Student: The target is a DUF3168 domain-containing protein from Micrococcales: MTTGVGMYPSIGAATAAVKTAVHAAVISALAADPDGVEVAFGFVWPPPHLWDIVAVTSTRTTPGDGTVSPNRRRQMTVYQDLSVLSFRVTDDEQVVHDRAYAILAAIDEHLREDPTLDGAVLWVLSDDVASDGATTEEDAGQGRVCEIAVTYAAQIIVTR

The starting binder is: SIETEEHVMPLRHRGQDYIITVYIIHNPETDEHFVNVILRDANTGEVVSDTFQEVTADQVERLR

Structure prediction before any mutation:
Amino acid sequence: MTTGVGMYPSIGAATAAVKTAVHAAVISALAADPDGVEVAFGFVWPPPHLWDIVAVTSTRTTPGDGTVSPNRRRQMTVYQDLSVLSFRVTDDEQVVHDRAYAILAAIDEHLREDPTLDGAVLWVLSDDVASDGATTEEDAGQGRVCEIAVTYAAQIIVTR
Amino acid sequence: SIETEEHVMPLRHRGQDYIITVYIIHNPETDEHFVNVILRDANTGEVVSDTFQEVTADQVERLR
């Protein structure tokens, strides 16, 4: 008997599987990008080959509904963080801003088309988007960087 | 006569301040291009990451 969509024998198995699935989904979302985006499992900075990066970083799991059922099935939420970064040797902040948010939009579109991450989760939704912004005037060198911190919330079932 | 450009930019990542230094390096005798990207903790000066790689002229143009 195969397990159902988004079902795992432990919290640890679910947590590991979601990170792997999100990483694969990001690769798929960005595969057609004409300039290329480095997709990393974990935070690797700076990238070895490309100037635009998505890092699939921290993962944490919390109770989804808090209920423990008699058959030991618990719905839980796995939070998966990403960092989307773009940098250029330009003093035009909008260049890095527009590039980073275009990358994020492509990821979000892919997740809307495959909200189960090919059966790894019950569903995934965006939870939080934050940016510390670009370079201040006090820091004005010849380069700019835009970093977006994104969190996705994925629902899964733990069967033990 | 190696040609080198140095570009510096700050990065704020998860509340931490870093300095990114990018060297774009061109050997005009061999027409080879290299990019060296160094990430440094802005408060301690510690080098957190240092990558050096040969790149194509197109990759240099995409960095600009």

All structures and binding outcomes here are computed predictions, not measurements.

Binder M9 touches target F87 and G143, V37 touches target P46, and L39 target W45. Would M9→E + V37→Y + L39→Y be an upgrade for binding?

Tutor: No, a large predicted downgrade, with no reliable placement on the target. Charge and bulk probably suit these nonpolar contacts poorly.

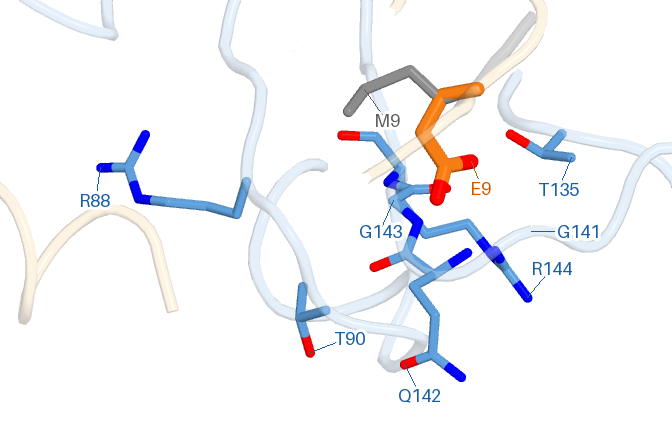
M9→E on the parent's pose near target G143 and R144, with old side chain gray, new orange and target residues blue. Dashes in these pictures mark polar contacts in a single prediction; the text follows the consensus of the predictions, so the two can differ.

Student: Binder V8 grazes target G141 through G143, P10 touches target T135, and Q59's backbone hydrogen-bonds to target W51. Does V8→L + P10→T + Q59→L change the hold?

Tutor: Yes, it is predicted to lose hold, and its placement becomes uncertain. Losing proline's rigidity may contribute.

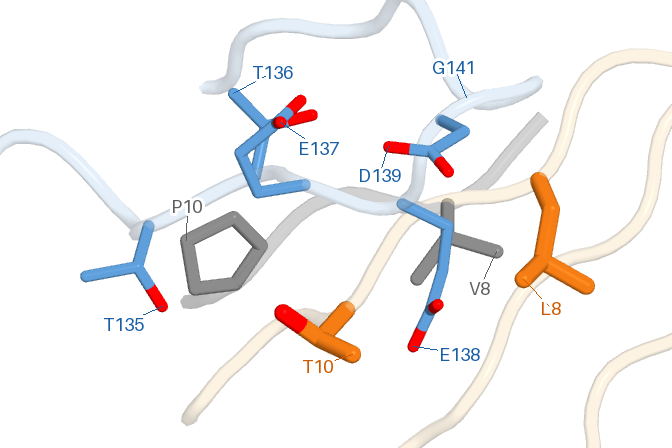
P10→T + V8→L near target T135 and G141.

Student: Binder M9 touches target F87 and G143, L11 target W45, L85 and V145, and T51 target P46. Will M9→F + L11→W + T51→V engage more strongly?

Tutor: Yes, more strongly in the prediction, making this the parent. F9 meets target Q142, G143 and V145, W11 keeps leucine's partners, and V51 meets target P48. The aromatics may cover the hydrophobic surface better, though no mutation is isolated.

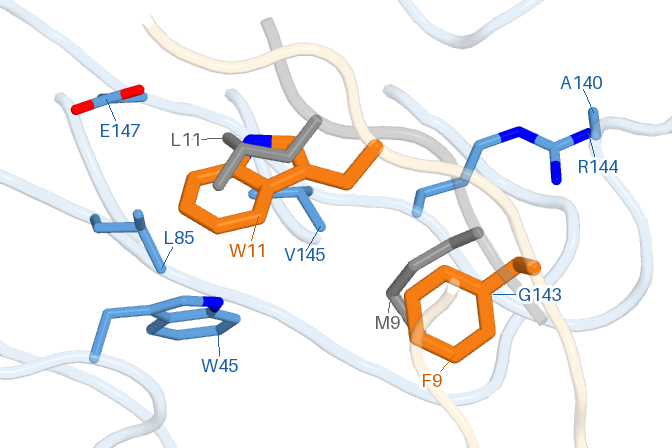
M9→F + L11→W near target W45, L85 and V145.

Student: Binder R12 grazes target D132, while H13 touches target F43 and hydrogen-bonds to target E147. Would R12→T + H13→R be an upgrade?

Tutor: Yes, a predicted upgrade, and both carry forward. T12 stays peripheral, while R13 keeps target F43 and forms a salt bridge with target E147, a plausible source of the gain.

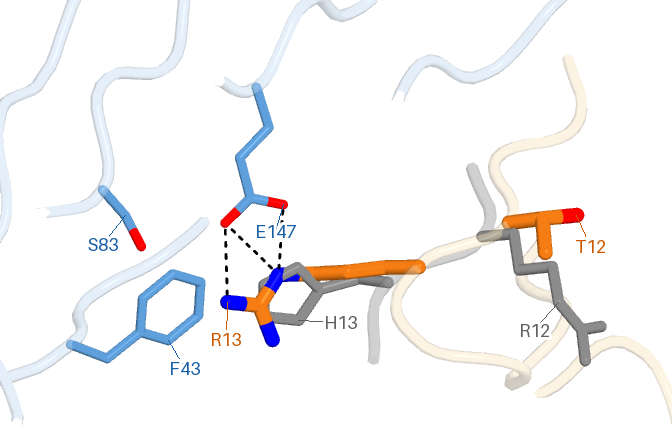
H13→R + R12→T near target F43 and E147.

Student: Binder W11 covers target W45, L85, A134 and V145, R14 grazes target S83 and E147, and L63 nestles among target W51 and F87 through V89. Does W11→V + R14→Y + L63→Y change the hold?

Tutor: Yes, the modelled hold is far weaker, with no dependable placement. Valine may leave a gap, and Y63 may crowd its site.

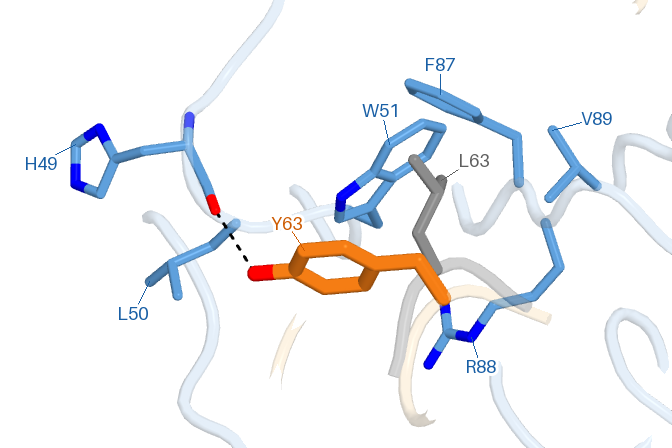
L63→Y near target W51, F87 and V89.

Student: Binder W11 covers that same patch, N27 has no lasting contact, and Q53 touches target W51 and hydrogen-bonds to target H49's backbone. Will W11→F + N27→D + Q53→N engage more strongly?

Tutor: No, less strongly, as predicted here. F11 loses target L85 and A134, and N53 touches target P48 and H49 without the hydrogen bond. The smaller ring may cover too little.

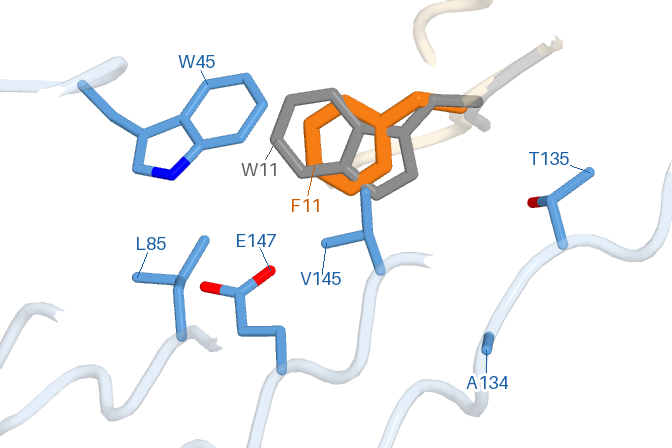
W11→F near target W45, L85 and V145.

Student: Binder Q16 and H33 lack lasting contacts, V37 touches target W45, P46 and F87, and Q53 target H49 and W51. Would Q16→E + H33→Y + V37→T + Q53→A be an upgrade?

Tutor: Yes, a computed upgrade, and the new parent. T37 keeps target P46 and F87, A53 and V51 meet target P48, and E16 and Y33 remain uninvolved. Alanine may let the target's proline-rich loop settle closer.

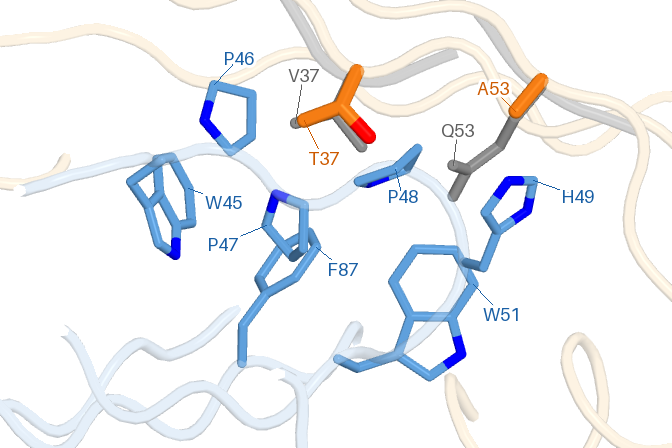
V37→T + Q53→A near target P46, P48 and F87.

Student: Binder R13 pairs with target E147, S49 grazes target W45 and P46, V51 touches target P46 and P48, and L63 sits by target W51 and F87. Does R13→W + S49→I + V51→A + L63→E change the hold?

Tutor: Yes, predicted hold drops sharply, and no clear placement emerges. Removing a salt bridge and putting charge in a hydrophobic site are both likely costs.

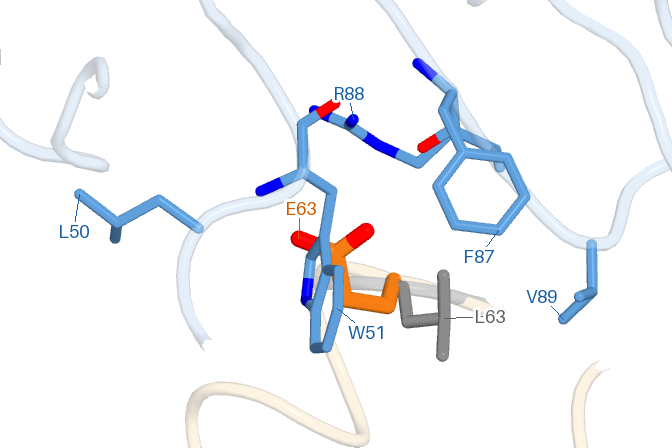
L63→E on the parent's pose near target W51, F87 and V89.

Student: Binder T12 has no lasting contact, and A53 touches target P48. Will T12→M + A53→V engage more strongly?

Tutor: No, predicted engagement weakens. M12 stays free and V53 adds target H49, but binder F9 and V22 lose target F87. Extra bulk may shift the binder.

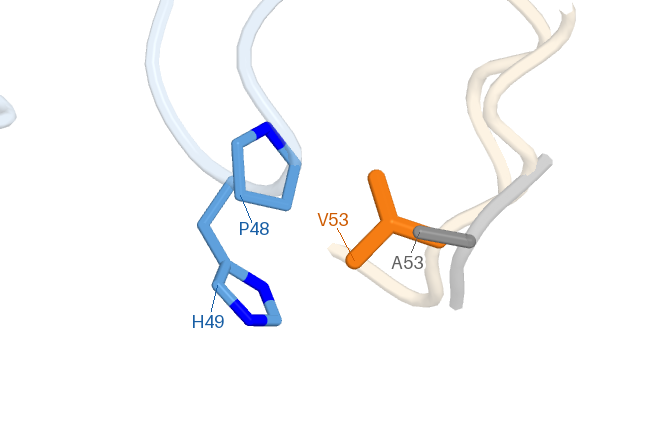
A53→V near target P48 and H49.

Student: Binder F9 touches target F87, G141, G143 and R144, and R13 target F43 and E147. Would reverting with F9→M + R13→H be an upgrade?

Tutor: No, a large predicted downgrade. M9 touches target F87, G143 and V145, and H13 hydrogen-bonds to target E147 without a salt bridge. This suggests that phenylalanine's ring, arginine's charge or both matter.

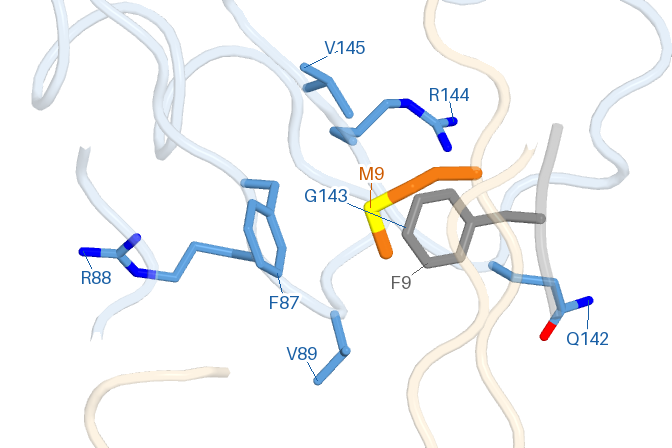
F9→M near target F87, G143 and V145.

Student: Binder V35 touches target W51, L39 target W45, and R62 target D35. Does V35→M + L39→A + R62→Q change the hold?

Tutor: Yes, it is expected to hold far less well. M35 keeps its partner and Q62 hydrogen-bonds to target D35's backbone, but A39 loses target W45. Lost packing and lost positive charge could both contribute.

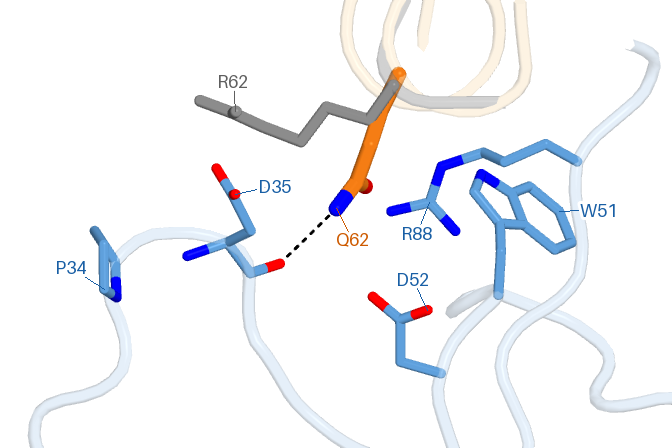
R62→Q near target D35, W51 and R88.

Student: Binder R14 now forms a salt bridge with target E147, and V51 touches target P46 and P48. Will R14→Y + V51→L engage more strongly?

Tutor: No, far less strongly in the prediction. Y14 only brushes target E147. L51 adds target P47, yet binder F9, V22 and T37 lose target F87. Leucine may displace the sheet, compounding the lost charge pair.

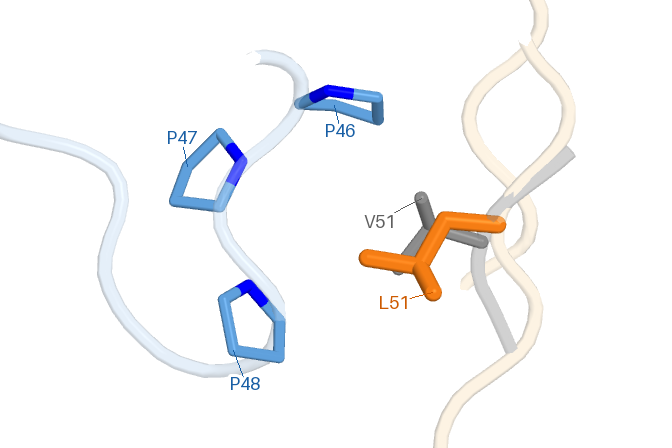
V51→L near target P46, P47 and P48.

Student: Binder H7 touches target V89, W11 target W45, L85 and V145, R14 target E147, and T37 target P46 and F87. Would H7→E + W11→Y + R14→K + T37→V be an upgrade?

Tutor: No, a steep computed downgrade. E7, Y11 and V37 keep those partners, and Y11 even hydrogen-bonds to target E147. However, K14 loses the salt bridge, and binder F9 and V22 lose target F87, which may outweigh that gain.

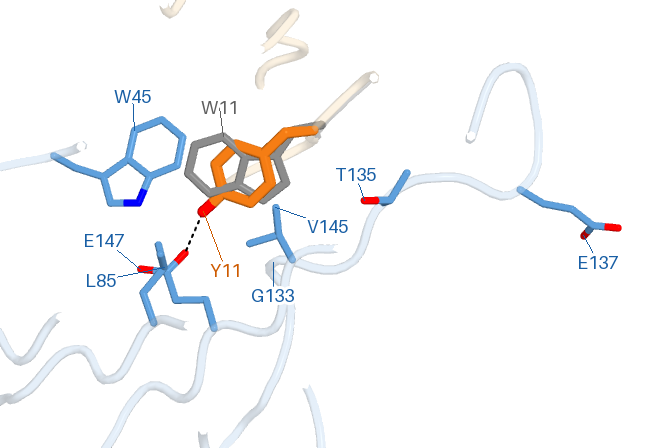
W11→Y near target W45, L85 and E147.

Student: Binder P10 touches target E137 and D139, T12 is free, and Q59 hydrogen-bonds to target H49 and W51. Does P10→L + T12→H + Q59→N change the hold?

Tutor: Yes, predicted hold falls greatly. L10 moves to target T135 and T136, H12 makes only glancing contact, and N59 loses target H49. Binder R14's salt bridge also disappears, perhaps because the first strand shifts.

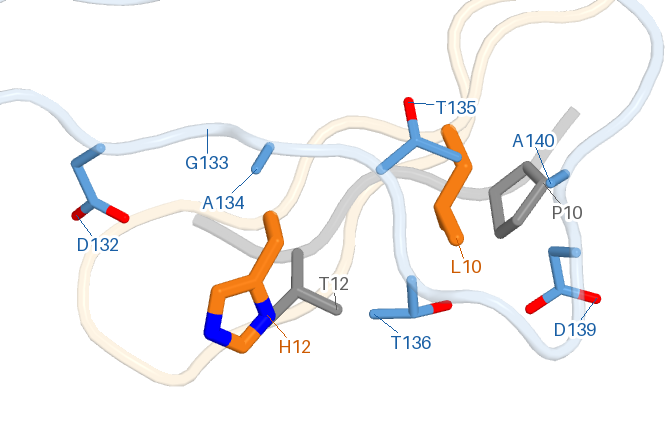
P10→L + T12→H near target D132, T135 and T136.

Student: Binder A53 touches target P48, and E61 has no lasting contact. Will A53→E + E61→R engage more strongly?

Tutor: No, modelled engagement is far weaker. R61 stays free and E53 gains hydrogen bonds to target H49, but binder F9 and V22 lose target F87. As with valine, a larger residue at 53 may disturb packing elsewhere.

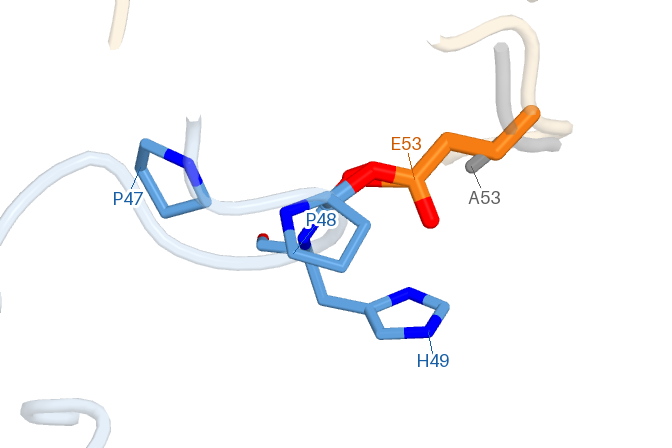
A53→E near target P48 and H49.

Student: Binder P10 touches target E137 and D139, R13 target F43 and E147, and T37 target P46 and F87. Would P10→H + R13→I + T37→W be an upgrade?

Tutor: No, a large predicted downgrade. H10 hydrogen-bonds to target E137, I13 touches target F43 and W45, and W37 adds target W51. Neither binder position 13 nor 14 now pairs with target E147, probably a greater loss.

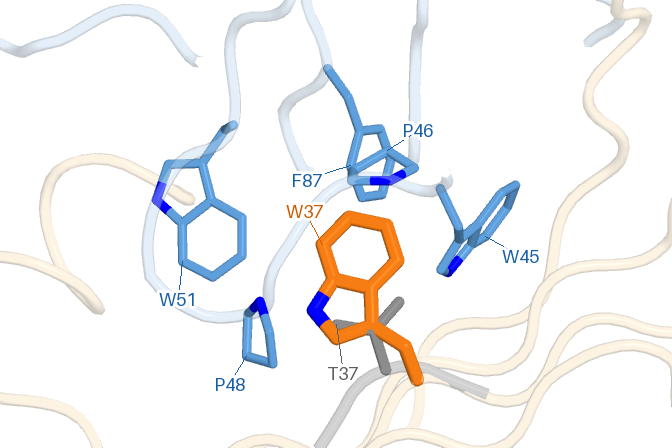
T37→W near target P46, W51 and F87.

Student: Binder V8 grazes target G141 and Q142, T37 touches target P46 and F87, and A53 target P48. Does V8→S + T37→V + A53→E change the hold?

Tutor: Yes, the computed hold is much weaker. S8 stays peripheral, V37 trades target P46 for P48, and E53 hydrogen-bonds to target H49, while binder R14 loses its salt bridge. Glutamate at 53 is again a suspect, though never isolated.

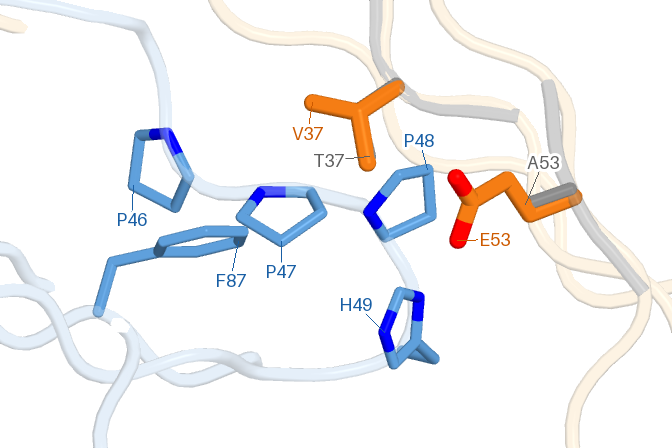
T37→V + A53→E near target P48, H49 and F87.

Student: Which design is best overall?

Tutor: The parent from the seventh trial, predicted to bind far better than the start. It carries M9→F + L11→W + R12→T + H13→R + Q16→E + H33→Y + V37→T + T51→V + Q53→A.

Its sequence is: SIETEEHVFPWTRRGEDYIITVYIIHNPETDEYFVNTILRDANTGEVVSDVFAEVTADQVERLR

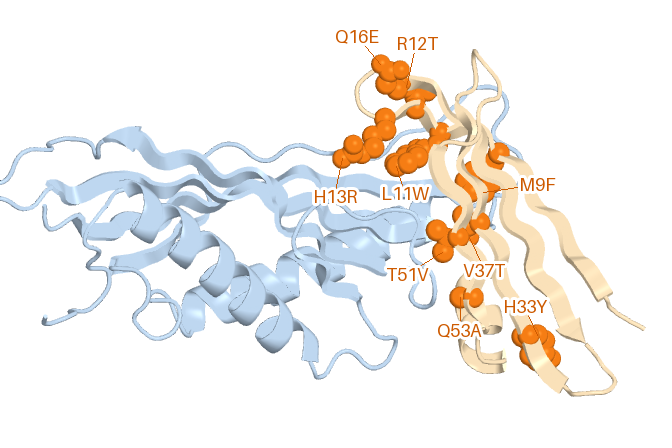
The final complex, with target pale blue, binder pale orange and side chains changed from the start as orange spheres.

Student: What does this target want from a binder?

Tutor: The predictions favor aromatics on the first strand, with F9 against target F87 and W11 over target W45, L85 and V145, followed by arginines at 13 and 14 pairing with target E147. They favor keeping hydrophobic L39 on target W45 and L63 among target W51, F87 and V89, with compact T37, V51 and A53 along the target's proline-rich loop.

They disfavor acidic residues at binder positions 9 and 63, smaller side chains at 11 and 39, extra bulk at 37, 51 and 53, and replacing P10 or either arginine. Because the mutations come in groups, each preference is an inference. Repeatedly, a new hydrogen bond fails to rescue a design that loses packing or a salt bridge elsewhere.